# A minibinder on the helix-and-strand face of a PNKP phosphatase domain

The binder covers a surface where a helix lies beside strands, forming a largely nonpolar patch with charged and polar side chains around its rim. This surface belongs to a polynucleotide kinase (PNKP) phosphatase domain-containing protein from Actinomycetes.

Target sequence: MSRPVAVLDIDGTVADVRHRLHLLDSDSPSKWADFFDAAGDDEVLPQGAELAHKLAADHDIVWLTGRPARIMELTRRWLAEQGLPPGALLMQREGDKRPARVVKLERIQELQYRHTVVMIVDDDPRVVRHLREAGLPVHQATWSPWTPRHGNEDEVAPGGARYLSSFQNGDTGPTPPPSG

Starting binder, 69 residues: MKLTKKERAERNARRLEKLYEKYKSNPKYKGKKESIILMYIAVDVKDESLRQFIVSEMNKVEKEEQKKQ

In silico complex, binder last:
């Protein structure tokens, strides 16, 4: 009998992304790639690490992240280096341009075929709202200020800048790695 | 004995009240926001009806906490 599952986001939940947010203020077509490539230098969010360790005592952990699959090895290494619990790592496939909230809902519903999912933790209010509307148990991580961090979300303010939620919409969603 | 929907909700509310006091008095949770304490309770309970009830309460509390930020 498999253990109950807890699903955890990475960016803004256990990984402090603030040191790399300035990369999104660029007009560069590579700004999202630069943003994600800098993830190896993230500091851990202590509140998220505490939560992950508490949950891992009695649950299988699934890391469900909008990070592109091409940084899978960077992400696995970072999780291990921070001493975070091991678990399945589900990432955004390259070429999947659907909003992260939609992709995450589908992945969680797939998990539910074989597992009891007792809690999902995510900092993105759009993901949280979407998953709750589907009847899922969600706790919103609020220990790091939320900012838009996924290039396939359609929340764009052309020419407008909001200090903490400003971003440029780009079709910069991750591309699947060449090796399948 | 089968309970009505209202009776199940009242039982779950009483069960949650007892669990919440137990968790809040535990030094492990000192200083934690109410929504975080409720989240820890929700993941520990075995009864799915009770978990769903606790998650509903957690969501309400979380919304109130965000208004105070």
């Amino acid at each position: 009998m498999s253990r109950p599952v807890a699903v955890l986001d990475i960016d803004g939940t256990v990984a402090d992304v603030r040191h790399r947010l300035h990369l999104l203020d660029s007009d560069s077509p590579s700004k999202w790639a630069d943003f994600f490539d800098a993830a190896g230098d993230d500091e851990v969010l202590p509140q998220g690490a505490e939560l992950a360790h508490k949950l891992a005592a009695d649950h299988d952990i699934v890391w469900l992240t909008g990070r592109p699959a091409r940084i899978m090895e960077l992400t696995r290494r970072w999780l291990a280096e921070q001493g975070l619990p091991p678990g399945a790592l589900l990432m955004q496939r390259e070429g999947d341009k659907r909003p992260a909230r939609v992709v995450k809902l589908e992945r969680i519903q797939e998990l539910q075929y074989r597992h009891t999912v007792v809690m999902i933790v995510d900092d993105d209010p759009r993901v949280v709202r979407h998953l709750r509307e589907a009847g899922l148990p969600v706790h919103q991580a609020t220990w790091s200020p939320w900012t838009p961090r996924h290039g396939n979300e359609d929340e764009v303010a052309p020419g407008g800048a909001r200090y903490l939620s400003s971003f440029q919409n780009g079709d910069t969603g991750p591309t699947p790695p060449p090796s399948g | 004995m089968k309970l009505t929907k209202k009776e199940r909700a009242e039982r779950n509310a009483r069960r949650l009240e007892k669990l919440y006091e137990k968790y809040k008095s535990n030094p492990k949770y000192k200083g934690k926001k109410e929504s975080i304490i409720l989240m820890y309770i929700a993941v520990d309970v075995k009864d799915e009806s009770l978990r769903q009830f606790i998650v509903s309460e957690m969501n309400k509390v979380e919304k109130e906490e965000q208004k105070k930020q």

All structures and binding outcomes here are computer predictions, with nothing measured at the bench.

The binder's second helix lies across target Leu51, Leu55, Val118 and Met119, while its third runs past target Pro137, His139 and Arg132. Each candidate is made from the running best, initially the starting design, and compared with it.

## The second helix and its neighbors

What happens if we change binder lysine 32 to methionine, valine 43 to methionine and arginine 51 to proline?

Prediction: The candidate ranks far lower, with no reliable placement on the target. Binder Lys32 had a salt bridge to target Glu50, Arg51 leaned on target Val118, and Val43 sat in a pocket of target Leu55, His59, Val118 and Met119. Proline may disrupt the third helix, but the mutations' effects cannot be separated.

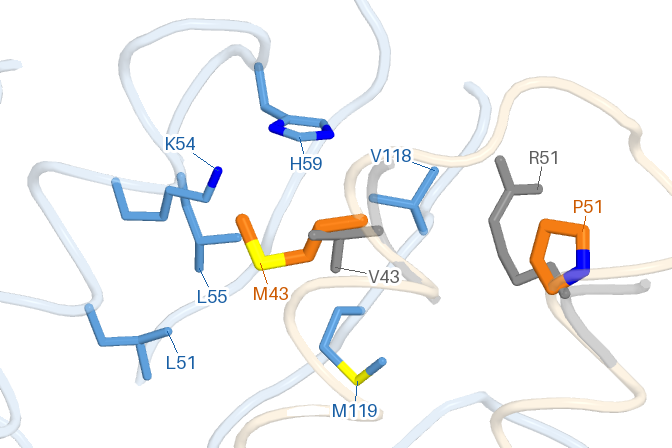
Binder valine 43 to methionine and arginine 51 to proline, overlaid on the earlier pose, with old side chains gray, new ones orange, and target residues including Leu55 and Val118 blue. Dashes in these pictures mark polar contacts in a single prediction; the text goes by what most predictions agree on, which may be fewer bonds.

What about binder serine 35 to glutamine alone?

Prediction: Computed binding goes down sharply, and the binder's position becomes uncertain. Ser35, on the second helix, only grazed target His139, so lost contact does not explain the drop. Perhaps the longer side chain lacks room.

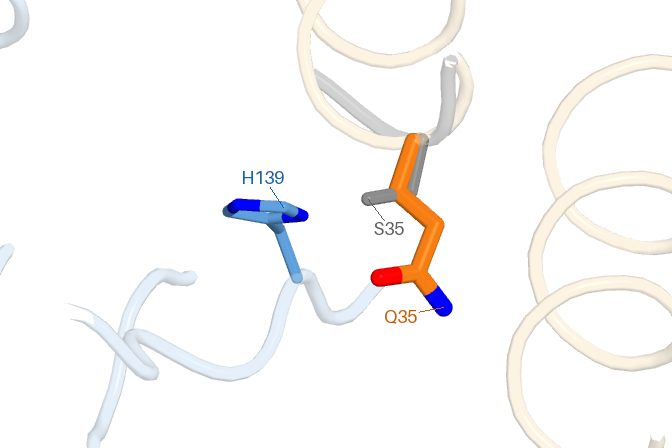
Binder serine 35 to glutamine, overlaid on the earlier pose beside target His139.

Suppose we combine binder lysine 28 to tyrosine, methionine 58 to serine and asparagine 59 to glutamate?

Prediction: The predicted effect is strongly negative, and no dependable complex emerges. Replacing Lys28 in the loop removes a positive charge near target Lys54. However, Met58 lay against target Met119 and His139, and Asn59 hydrogen-bonded to target Arg132, so disturbing these may outweigh any relief.

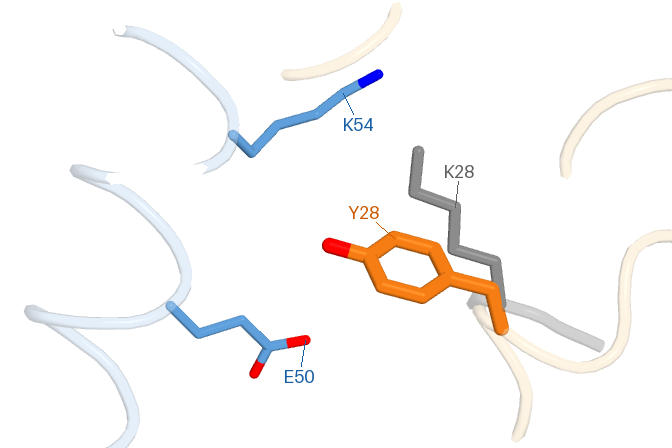
Binder lysine 28 to tyrosine, overlaid on the earlier pose near target Glu50 and Lys54.

How does the binder fare with tyrosine 40 to tryptophan, arginine 51 to valine and methionine 58 to serine?

Prediction: It ranks much lower and cannot be placed with confidence. Tyr40 rested against target Leu51 and Lys54. A larger ring might crowd that helix, and serine lacks methionine's nonpolar reach, but neither cause is isolated.

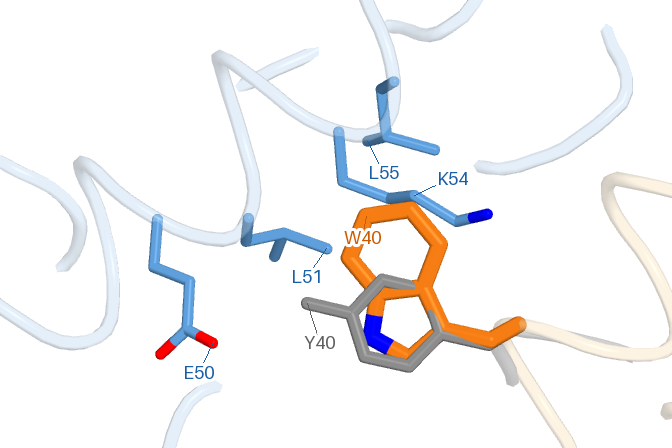
Binder tyrosine 40 to tryptophan, overlaid on the earlier pose by target Leu51, Lys54 and Leu55.

What does binder valine 43 to serine do on its own?

Prediction: The mutation is computed to be highly unfavorable, leaving the binding geometry unresolved. Valine's branched hydrocarbon nestled among target Leu55, Val118 and Met119. Small, polar serine would probably leave that pocket underfilled.

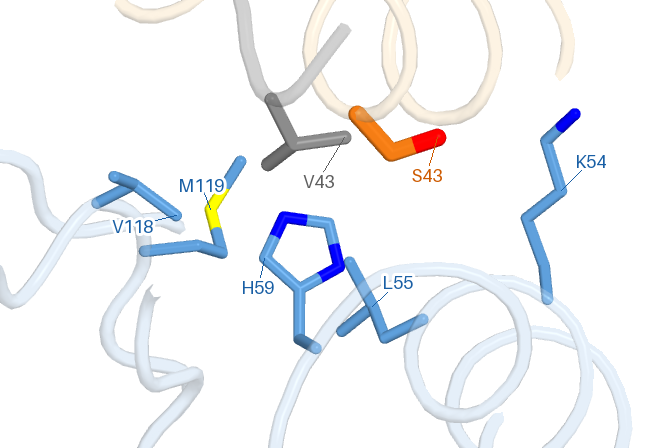
Binder valine 43 to serine among target Leu55, His59, Val118 and Met119.

And binder valine 43 to histidine, together with tyrosine 29 to tryptophan and methionine 58 to asparagine?

Prediction: Computed binding goes far down, again without a trustworthy arrangement. Tyr29, in the loop, only brushed target Lys54. The other mutations put polar groups where nonpolar side chains met target Met119, a plausible but unproven cause.

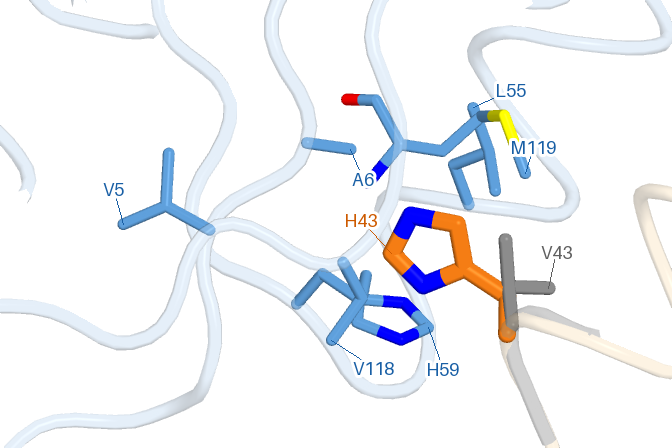
Binder valine 43 to histidine, overlaid on the earlier pose near target Leu55, His59, Val118 and Met119.

## The polar rim around target Arg132

What follows from binder asparagine 59 to methionine?

Prediction: This candidate ranks lower. Methionine still lies against target Arg132, but asparagine's hydrogen bond is gone. An amide oxygen seems to suit the arginine better than nonpolar contact alone.

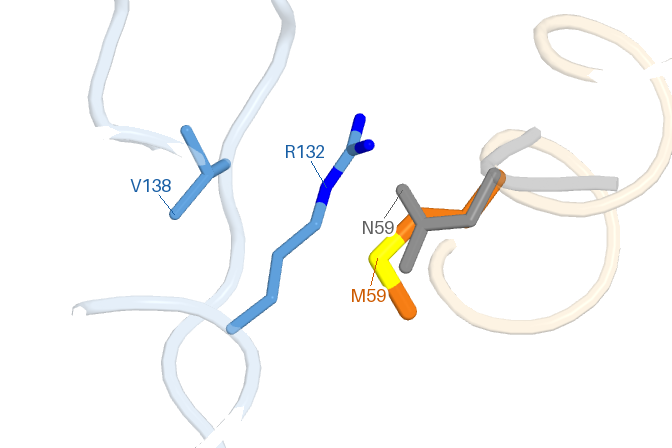
Binder asparagine 59 to methionine beside target Arg132 and Val138.

Where do binder tyrosine 29 to leucine, valine 55 to threonine and glutamate 62 to lysine take us?

Prediction: The predicted effect is negative, and the binder shifts. Leu29 has no lasting contact, while Thr55 still meets target Pro137. Lys62 keeps a hydrogen bond to the target's Gln140 backbone and adds one to target Thr142, but glutamate's salt bridge to target Arg132 disappears. A positive charge near that arginine may contribute to the decline.

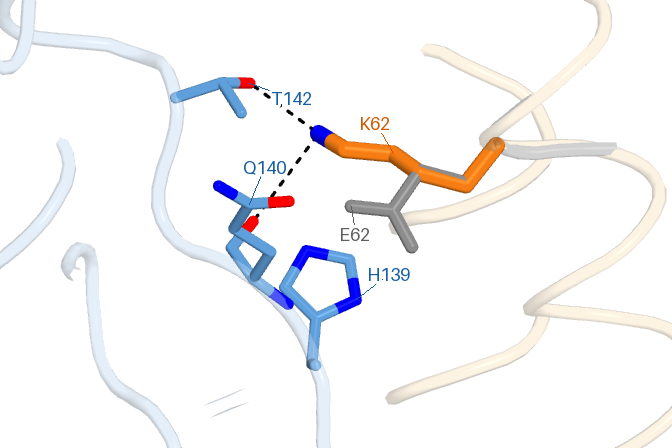
Binder glutamate 62 to lysine, with the old binder overlaid on the new pose, near target His139, Gln140 and Thr142.

## The surface around target Leu51

What if binder tyrosine 40 goes to arginine?

Prediction: Computed binding goes down steeply, and no convincing placement is found. The ring that covered target Leu51 and Lys54 gives way to a flexible, positive side chain, which that lysine may repel.

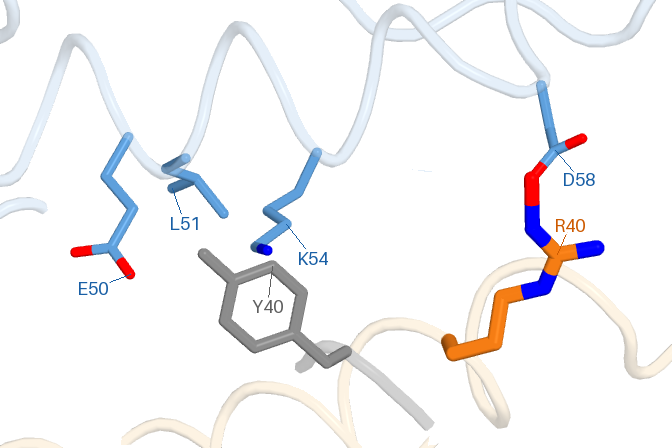
Binder tyrosine 40 to arginine near target Glu50, Leu51, Lys54 and Asp58.

How about binder tyrosine 40 to isoleucine?

Prediction: The mutation is computed to be unfavorable, though less so than arginine. Isoleucine keeps contact with target Lys54 but loses target Leu51, suggesting that the ring's reach matters as well as its nonpolar surface.

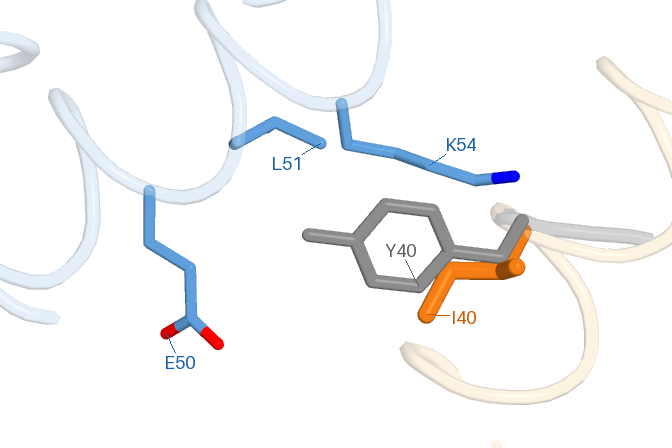
Binder tyrosine 40 to isoleucine beside target Glu50, Leu51 and Lys54.

One helical turn away, what comes of binder isoleucine 36 to methionine?

Prediction: The candidate ranks far higher and becomes the running best. Isoleucine scarcely reached target His139, whereas methionine settles against it, probably because its unbranched chain is longer and more flexible. Binder Lys28 also gains contact with target Lys54.

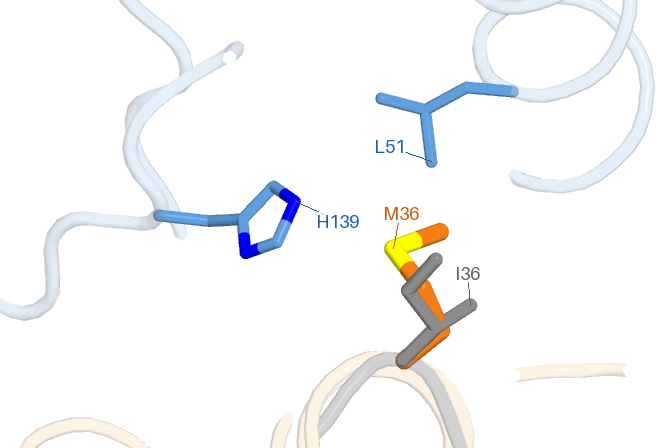
Binder isoleucine 36 to methionine beside target Leu51 and His139.

## The third helix and the binder's loop

With Met36 carried forward, what do binder arginine 11 to leucine, valine 55 to alanine and lysine 63 to glutamate do?

Prediction: Their predicted effect is strongly negative. The binder shifts, and its Lys28 loses contact with target Lys54. Position 11 stays out of the interface, Glu63 just skims target Arg132, and Ala55 still meets target Pro137. Alanine may offer less support than valine, but these contacts do not clearly explain so large a fall.

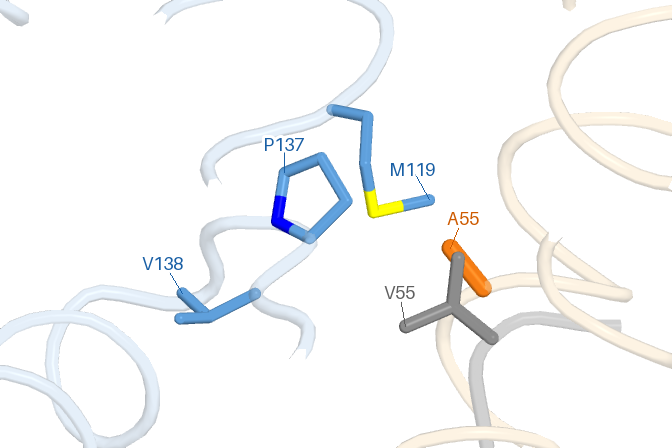
Binder valine 55 to alanine near target Met119, Pro137 and Val138.

What would you expect from binder lysine 28 to alanine, isoleucine 54 to threonine and glutamate 62 to glutamine?

Prediction: Computed binding goes up, and all three mutations join the running best. Gln62 trades the salt bridge with target Arg132 for a hydrogen bond, keeps those to target His139 and the Gln140 backbone, and rests against Gln140. Ala28 hardly reaches target Lys54, and position 54 has no consistent contact before or after. Elsewhere, binder Met36 gains contact with target Trp143, and binder Lys32 no longer sits near the like-charged target Lys54. No single mutation can take the credit.

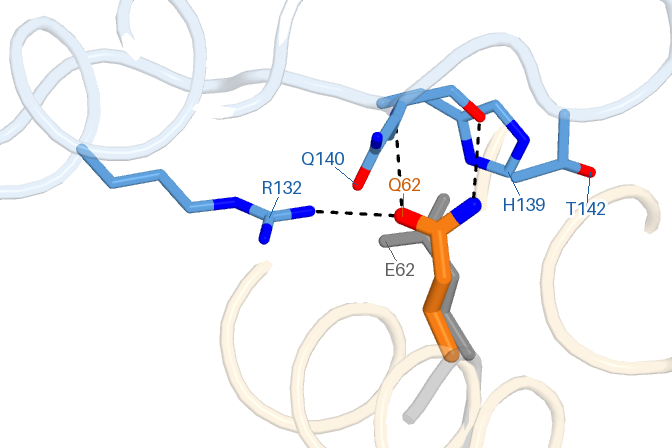
Binder glutamate 62 to glutamine among target Arg132, His139, Gln140 and Thr142.

From there, what about binder alanine 28 to aspartate, tyrosine 40 to leucine and glutamine 62 to asparagine?

Prediction: The combination is computed to be very unfavorable. Asp28 only grazes target Glu50, and Leu40 makes faint contact where tyrosine lay against target Lys54 and Leu55. Asn62 keeps hydrogen bonds to target Arg132 and Gln140 but loses the one to His139. Binder Met36 and Arg51 also part from target His139 and Val118, respectively. New hydrogen bonds from binder Tyr29, Ser35 and Gln69 apparently fail to compensate.

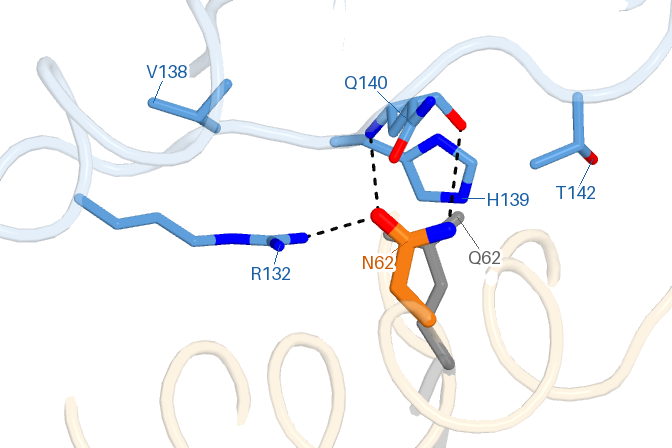
Binder glutamine 62 to asparagine near target Arg132, His139 and Gln140.

What does binder glutamine 62 to alanine do by itself?

Prediction: The candidate ranks lower. Alanine makes no sustained contact, and the missing hydrogen bonds to target Arg132, His139 and Gln140 are the likely cost.

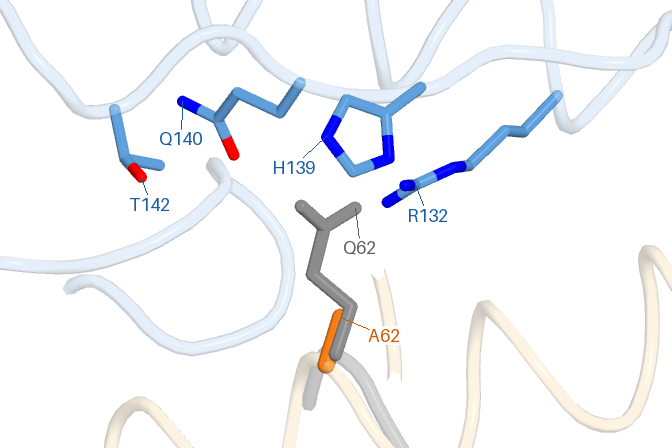
Binder glutamine 62 to alanine near target Arg132, His139, Gln140 and Thr142.

## The pocket between target Leu55 and Met119

What happens with binder valine 43 to leucine, which adds one carbon?

Prediction: Computed binding goes down a long way. Leucine still touches target Val118 and Met119 but loses target Leu55 and His59, including the backbone hydrogen bond to that histidine. Binder Arg51 also leaves target Val118. Taken with the serine result, this suggests the pocket selects for size and shape as well as nonpolar character.

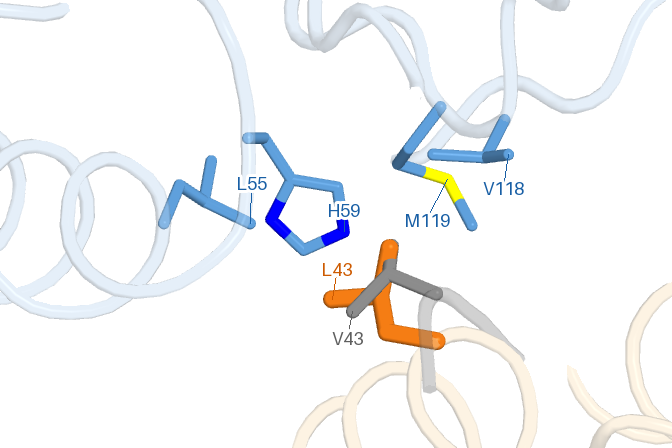
Binder valine 43 to leucine among target Leu55, His59, Val118 and Met119.

## The whole interface

The best design overall carries lysine 28 to alanine, isoleucine 36 to methionine, isoleucine 54 to threonine and glutamate 62 to glutamine. It ranks far higher than the start, and its interface is predicted with confidence.

Final binder: MKLTKKERAERNARRLEKLYEKYKSNPAYKGKKESMILMYIAVDVKDESLRQFTVSEMNKVQKEEQKKQ

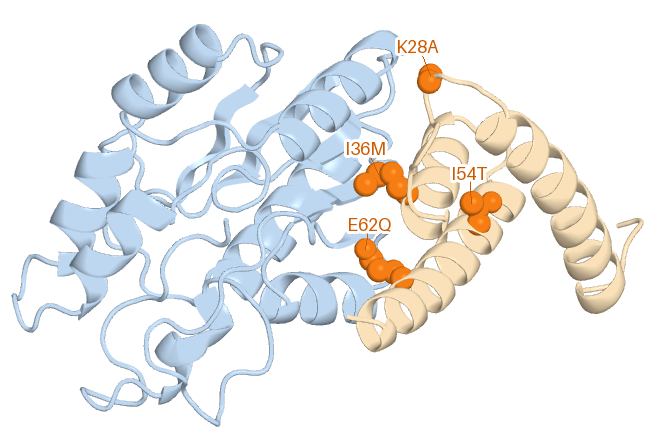
The final complex, with the target pale blue, the binder pale orange and side chains that differ from the start as orange spheres.

So what does this target want? On the binder's second helix, the predictions favor a compact valine at 43, a tyrosine at 40 against the target's helix, and a flexible methionine at 36 reaching target Leu51, His139 and Trp143. Binder Met39, Val55 and Met58 complete the nonpolar face, though none is tested alone. At the rim, the predictions favor hydrogen-bonding side chains on the binder: asparagine at 59 for target Arg132, and at 62 one as long as glutamine, able to span target Arg132, His139 and Gln140.

In the binder, they disfavor serine or leucine at 43, arginine or isoleucine at 40, glutamine at 35, and the loss of hydrogen bonding at 59 or 62. Small polar residues at 58 and lysine at 62 also look risky, although that evidence comes only from combined mutations.